# Substitutions in a nanobody against an L,D-TPase catalytic domain-containing protein

The target was an L,D-TPase catalytic domain-containing protein from Alphaproteobacteria.

Target sequence: MDVVVSRSGIGKIGNFRFKCCLGRRGVAYEKSEGDHKTPIGTFPLRYIMYRKDRIKKPKTNLSVYTIKKNHGCCDNPNGTNYNKIYIKKGTIDKESLWRKDFLYNIIIVIGYNDQPIQKGKGSAIFIHLSTKKYNPTKGCIGLHLKDMKKLLSYNLRNIKII

Starting nanobody (VHH), numbered sequentially along the chain: QVQLQESGGGLVQPGGSLRLSCIASGRTDSIDSMGWFRQVPGKERTFVSGIELIDDETYYVNSVKGRFTISRDRAKNTVYLQMNSLKPEDTAVYYCAADYDGSNNLYWGQGTQVTVSS

Predicted starting complex, target first:
Amino acid sequence: MDVVVSRSGIGKIGNFRFKCCLGRRGVAYEKSEGDHKTPIGTFPLRYIMYRKDRIKKPKTNLSVYTIKKNHGCCDNPNGTNYNKIYIKKGTIDKESLWRKDFLYNIIIVIGYNDQPIQKGKGSAIFIHLSTKKYNPTKGCIGLHLKDMKKLLSYNLRNIKII
Amino acid sequence: QVQLQESGGGLVQPGGSLRLSCIASGRTDSIDSMGWFRQVPGKERTFVSGIELIDDETYYVNSVKGRFTISRDRAKNTVYLQMNSLKPEDTAVYYCAADYDGSNNLYWGQGTQVTVSS
């Protein structure tokens, strides 16, 4: 089943509707890195990553991986790992998936700009947990934990952002 | 901005119970989640339990699930950790933590000692 997310911050799958937040500057047909916009289009939902030290393994049809302290996602368009989840070398926490807060306790990786990767077209677009007040993101989609748990109960395939 | 004050620690025998409290004060309207971490000397703080303040959804590390219960009193800005069936391995300093406004940081209390021994 496909998840539909509107620019107004409403998600839908089957009969389930939920509030969500998006990029602070709205949505874009032609996104660029750093524009704080959520990409318009239809993209596959690739897999889940979660904090095993904080939550039990989510039940889902998607592949599930743990977030490690050394996991990163590169947002530098000139980097060889641009828009890839990779094992970081060193201690620099910029790009880190191992956040101190709870926002990345569970994330769904969206297949945006990943086959093939085009430099500068945007990176690191996830579905993750939002703040209580749905604070805007830099381009990701955020929702509350209760809604994330219910969303993961569906047979997930794609996200359509309109 | 946010201040957290723990209480309720102490010395108990194995199998005993304690209830920890954490009162939040200051700018509490932007706290998204609160929870408990614990630390044994010489080791990093490790997660124990948490609660989302918007929908009361809870988190537990596997080693405490079924023994510990996190809850909150919205009117008192207070989060509780009911600890039952305590074991010597639960001995630690317990810290209250608050996840404030998506800051990629946590606010911490001063900690309260829990000691489980005969």

All structures and binding outcomes reported here were computed rather than measured.

## E52D, Y59L and G102Q

With E52D, Y59L and G102Q in place, the nanobody was predicted to bind far worse than the starting design, which served as the template. In the template, Glu52 lay against target Leu145, and Tyr59 contacted target Ile55, Phe102, Asn105 and Leu145, while the binder's Gly102 only grazed the surface. The mutant could not be placed reliably on the target, so its contacts could not show which substitution was responsible.

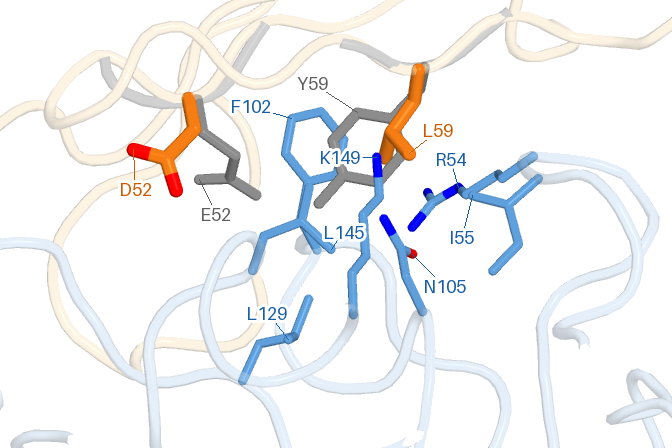
Y59L and E52D near target Ile55, Phe102 and Leu145, with old side chains in gray, new ones in orange and target residues in blue. Dashes in these pictures mark polar contacts in a single prediction; the description keeps to bonds found in a majority of the models.

## D29Y, D32H and D55A

The predicted effect of D29Y, D32H and D55A on affinity was strongly detrimental. Binder Asp29 had formed a salt bridge with target Lys133, while Asp32 and Asp55 had hydrogen-bonded to the target backbone at Lys132 and Lys146, respectively. No dependable complex emerged for the mutant. Removing three carboxylates facing a lysine-rich surface plausibly cost electrostatic attraction, although the individual effects could not be separated.

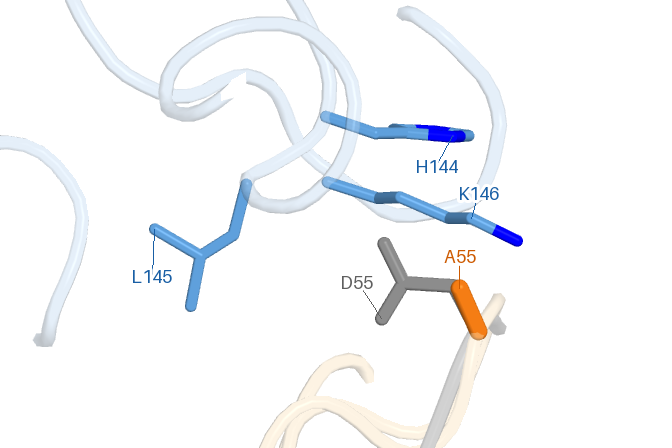
D55A, with the mutant laid onto the template's pose, near target His144, Leu145 and Lys146.

## S33N

Relative to the template, S33N seemed to favor complex formation in the model. This CDR1 position rested against target Phe102 as either serine or asparagine. Elsewhere, binder Ser30 gained a hydrogen bond to target Lys133 and binder Glu52 gained one to the backbone of target Leu145, while binder Asp55 lost its bond to the backbone of target Lys146. The longer side chain may therefore have helped by adjusting how the loops sat. This mutant became the template.

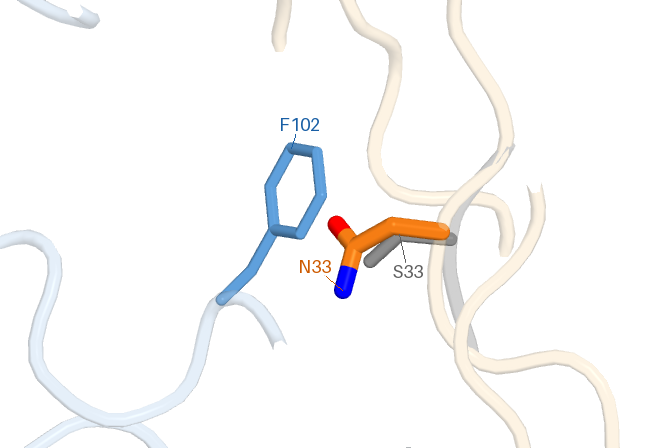
S33N beside target Phe102.

## D55H

Our model estimated that D55H strengthened binding. In CDR2, Asp55 had leaned on target Lys146, whereas His55 reached both Lys146 and target His144. The added contact from the imidazole ring apparently outweighed the loss of a negative charge near lysine and of the hydrogen bond from binder Glu52 to the backbone of target Leu145. D55H was carried forward with S33N.

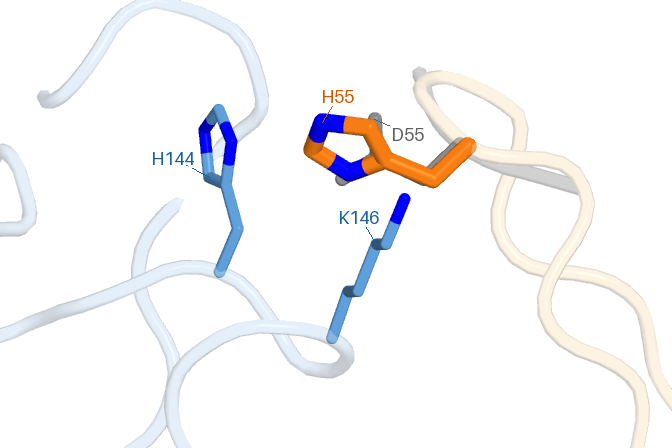
D55H beside target His144 and Lys146.

## T58A, Y59L and N105L

With T58A, Y59L and N105L, the modelled nanobody bound about as well as the template, which was retained. Binder Leu59 kept the tyrosine's contact with target Ile55 but not those with Phe102 and Leu145. Binder positions 58 and 105 remained peripheral, and binder Asn104 gained a hydrogen bond to the backbone of target Asp101. The aromatic ring at position 59 thus appeared dispensable, unless the other changes compensated for it.

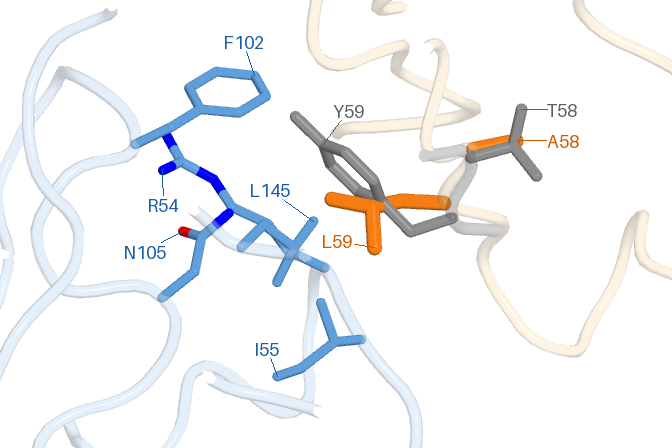
Y59L and T58A with target Arg54, Ile55, Phe102 and Leu145.

## G102L

The computed effect of G102L on affinity was detrimental. In CDR3, Gly102 had scarcely met the target, whereas leucine pressed against target Thr131 and Asn135. Binder Asp101 lost its hydrogen bonds to that asparagine, and binder Ser30 lost its bond to target Lys133, although binder Asn104 gained one to the backbone of target Asp101. The branched side chain may have gained its packing at the expense of more useful polar contacts.

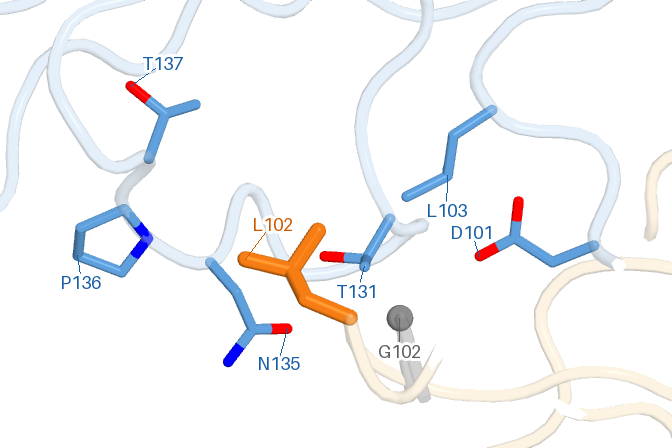
G102L among target Asp101, Leu103, Thr131 and Asn135.

## E57W, D99R and L106E

Compared with the template, E57W, D99R and L106E were predicted to disfavor complex formation strongly. Binder Glu57 had formed a salt bridge with target Lys149, binder Asp99 had hydrogen-bonded to the backbone of target Phe102, and binder Leu106 had lain against target Lys100 and Phe102. The mutant had no well-defined binding mode. Each substitution altered both charge and shape at an existing contact, so any of them could have contributed.

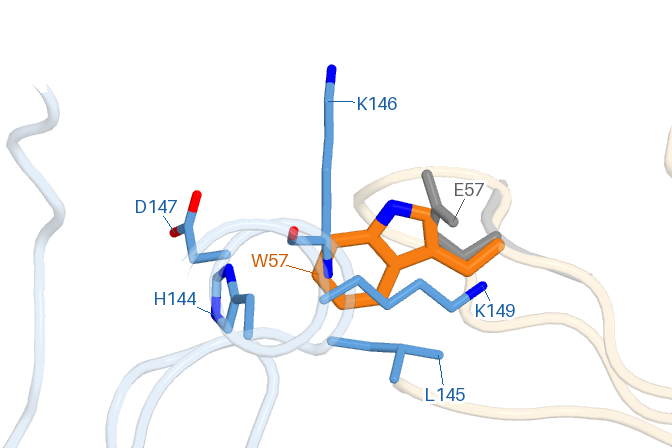
E57W, with the mutant laid onto the template's pose, near target Leu145, Lys146 and Lys149.

## T58I

Our model estimated that T58I left binding essentially unchanged. Threonine and isoleucine both only brushed target Lys149, suggesting that the added hydrophobic surface had no partner to meet. The substitution was not kept.

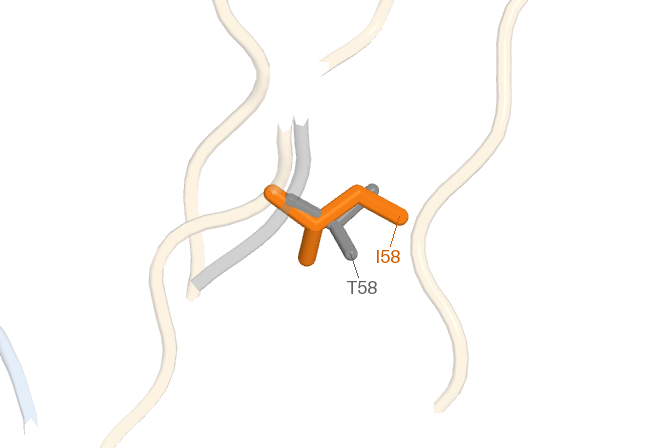
T58I, with no target residue close enough to be drawn.

## D99Y

With D99Y in place, the nanobody was expected to bind far worse. In CDR3, Asp99 had sat against target Asp101 and hydrogen-bonded to the backbone of target Phe102. No reliable placement was found for the mutant. Although tyrosine removed a negative charge beside an acidic target residue, its bulky ring probably could not reproduce the short carboxylate's approach to the backbone.

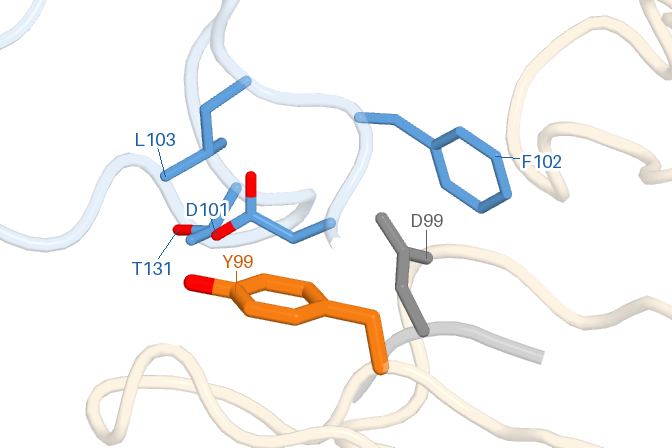
D99Y with target Asp101, Phe102, Leu103 and Thr131.

## Y59I

No appreciable effect on affinity was predicted for Y59I, and the template stayed as it was. Like leucine before it, binder Ile59 touched target Ile55 but gave up Phe102 and Leu145. This single substitution supported the inference that a smaller hydrophobic side chain was sufficient here.

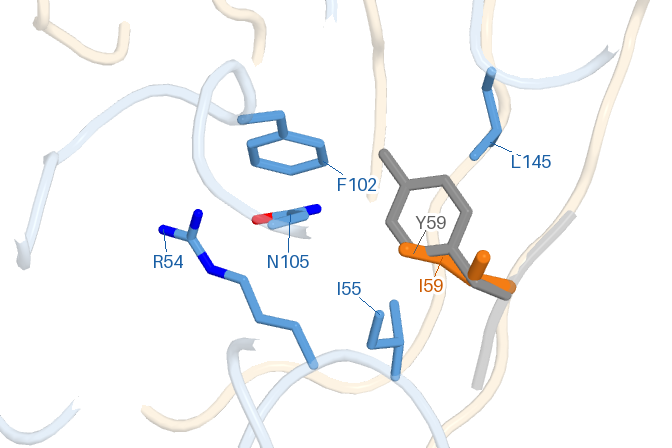
Y59I with target Arg54, Ile55, Phe102 and Leu145.

## D32P

Relative to the template, D32P seemed to leave modelled complex formation unaffected. Binder Asp32 had contacted target Thr131 and hydrogen-bonded to the backbone of Lys132, whereas proline simply rested on that lysine. Binder Ile31, Asp99 and Asp101 also lost hydrogen bonds to the target. New CDR3 contacts may have offset these losses: the Gly102 backbone bonded to target Arg99, and binder Asn104 and Leu106 made further contacts with target Asp101. The substitution was not adopted.

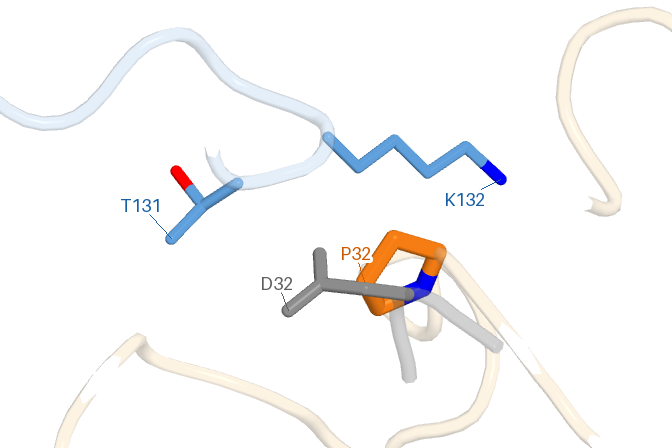
D32P beside target Thr131 and Lys132.

## D29Q, D32G and D99T

Our model estimated that D29Q, D32G and D99T greatly diminished binding. The three binder aspartates had supplied, respectively, the salt bridge to target Lys133 and hydrogen bonds to the target backbone at Lys132 and Phe102. The mutant's position on the target was uncertain. The outcome was consistent with a need for these carboxylates but did not single out any one of them.

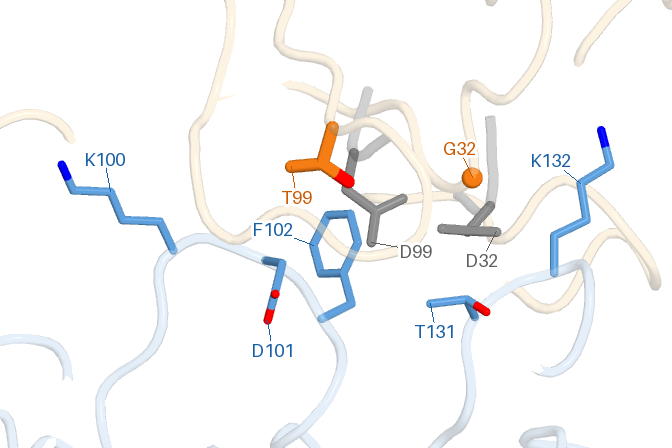
D99T and D32G with target Asp101, Phe102, Thr131 and Lys132.

## E52D, I54A and S103R

With E52D, I54A and S103R, the nanobody was predicted to bind better, and this mutant became the template. The shorter CDR2 side chains kept their partners, Asp52 against target Leu145 and Ala54 against target Lys132 and His144. Binder Arg103, like the serine it replaced, hardly reached target Asp101. Binder His55 gained a hydrogen bond to target His144, perhaps because smaller neighbors let it settle more favorably, but no one substitution could be credited. E52D had also been part of the first mutant, so its presence alone did not dictate the outcome.

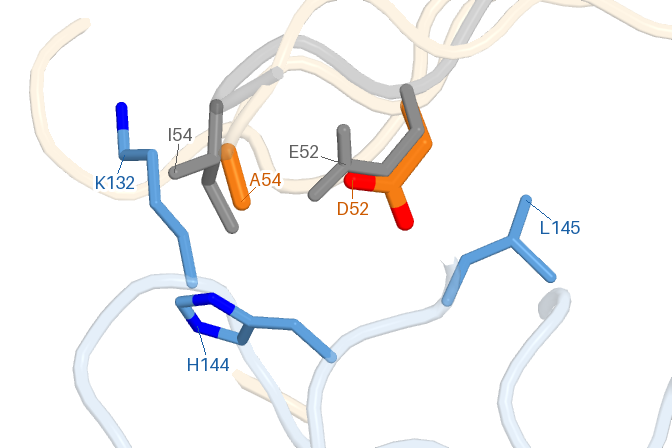
I54A and E52D with target Lys132, His144 and Leu145.

## D52L, L53G and Y59R

The expected effect of D52L, L53G and Y59R on affinity was severely detrimental. Binder Asp52 and Tyr59 had both contacted target Leu145, with the tyrosine also reaching target Ile55, while binder Leu53 lay at the margin near target Lys132. No trustworthy complex was obtained. A charged arginine on a hydrophobic patch, added bulk at position 52 or a loop loosened by glycine could each have been responsible.

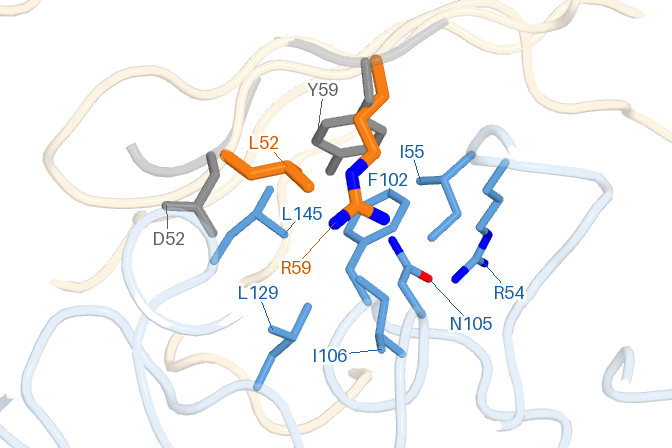
Y59R and D52L, with the mutant laid onto the template's pose, near target Arg54, Ile55, Phe102 and Leu145.

## G102H

Against the template, G102H appeared to make little difference to computed complex formation, and it was not kept. Binder His102 lay against target Thr131 but, unlike leucine, did not pack against Asn135, which may explain why it was better tolerated. Binder Asp99 and Asp101 lost hydrogen bonds to target Phe102 and Asn135, respectively, and binder Asn104 exchanged one bond to target Asp101 for another. The contacts did not fully explain why these losses cost so little.

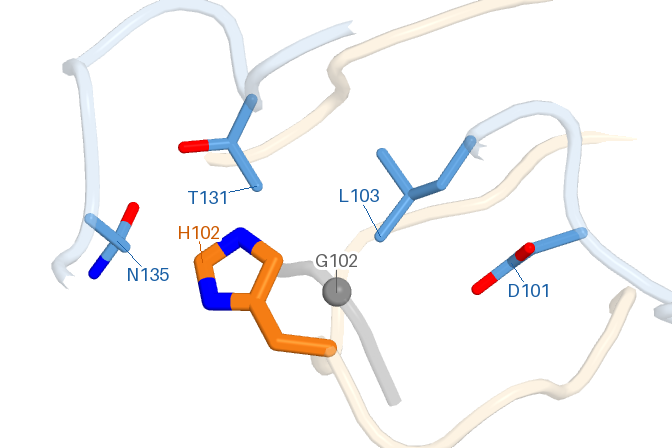
G102H among target Asp101, Leu103, Thr131 and Asn135.

## D32P on the template carrying E52D, I54A and S103R

Our model estimated that D32P sharply weakened binding on this template, in contrast to its earlier neutral effect. Binder Pro32 contacted target Thr131 and Lys132 but lacked the aspartate's bond to the target backbone. As before, binder Ile31 and Asp99 lost hydrogen bonds, and the same new CDR3 contacts appeared. This time, however, binder Ala54 also lost contact with target Lys132. The larger Ile54 may previously have supported that lysine when CDR1 loosened, although this was not tested in isolation.

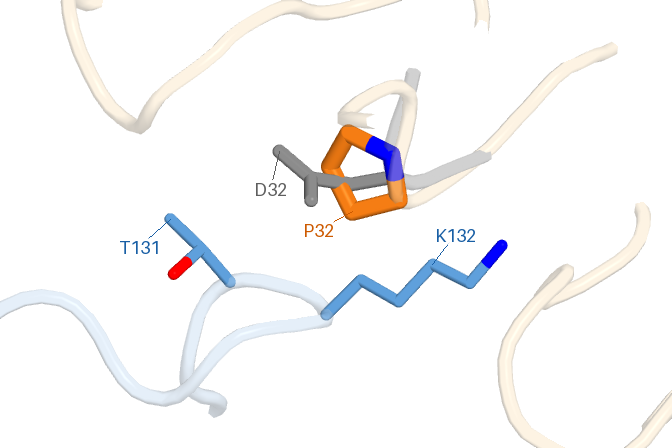
D32P with target Thr131 and Lys132.

## D29E, T58A and D99N

With D29E, T58A and D99N in place, predicted binding was far worse. In the template, Asp29 had bonded to target Lys132 through its own backbone, Thr58 had been peripheral, and Asp99 had hydrogen-bonded to the backbone of target Phe102. The mutant could not be positioned with confidence. D99N was a plausible cause given the result for D99Y, but the accompanying substitutions could not be excluded.

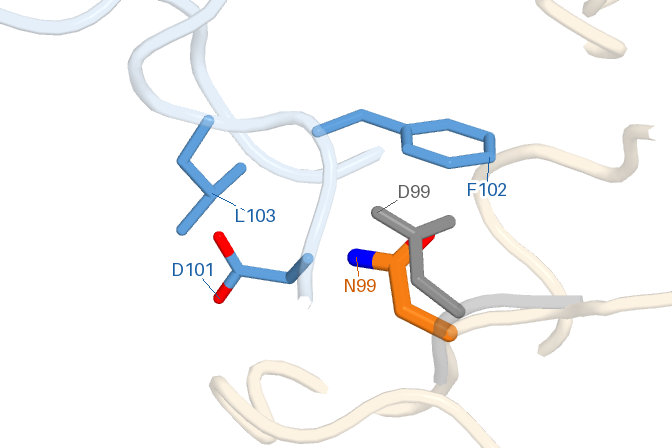
D99N with target Asp101, Phe102 and Leu103.

## The design carrying S33N, E52D, I54A, D55H and S103R

The best design combined S33N, E52D, I54A, D55H and S103R. It was predicted to bind far better than the starting nanobody, and its interface was modelled with confidence.

Final sequence: QVQLQESGGGLVQPGGSLRLSCIASGRTDSIDNMGWFRQVPGKERTFVSGIDLAHDETYYVNSVKGRFTISRDRAKNTVYLQMNSLKPEDTAVYYCAADYDGRNNLYWGQGTQVTVSS

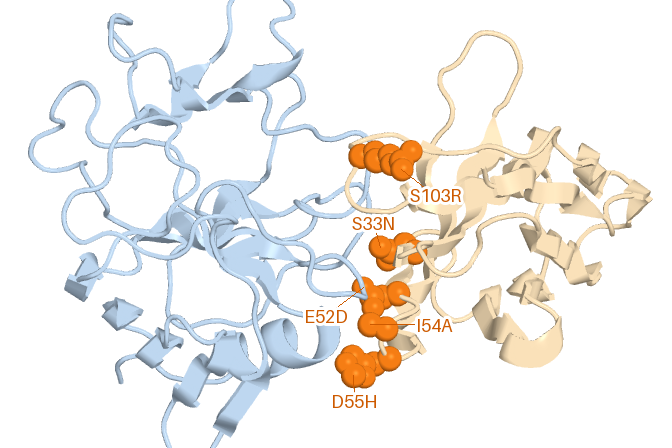
The whole final complex, with the target in pale blue, the binder in pale orange and side chains that differ from the start as orange spheres.

## What the predictions favored

The predictions favored short acidic side chains that could reach the target's loop backbone: binder Asp32 at target Lys132 and binder Asp99 at target Phe102. The backbones of binder Asp29 and Ile31 also held that lysine. The phenylalanine was surrounded by binder Asn33, Phe37, Phe47 and Leu106, with asparagine preferred to serine at position 33. Binder Glu44 and Glu57 formed salt bridges with target Lys69 and Lys149, and binder Asp101 and Asn104 added hydrogen bonds, although none of these four was substituted alone.

Around target His144 to Lys146, the predictions favored histidine at binder position 55 and, in combination with Arg103, the compact Asp52 and Ala54. Binder position 59 accepted tyrosine, isoleucine or, in one combination, leucine against target Ile55, while position 58 offered no gain.

The predictions argued against replacing binder Asp99, despite the like charge beside it, because every mutant lacking it fared far worse. They also discouraged removing several acidic residues together, placing leucine at binder position 102, and introducing proline at position 32, which was tolerated on one template but very costly on the next.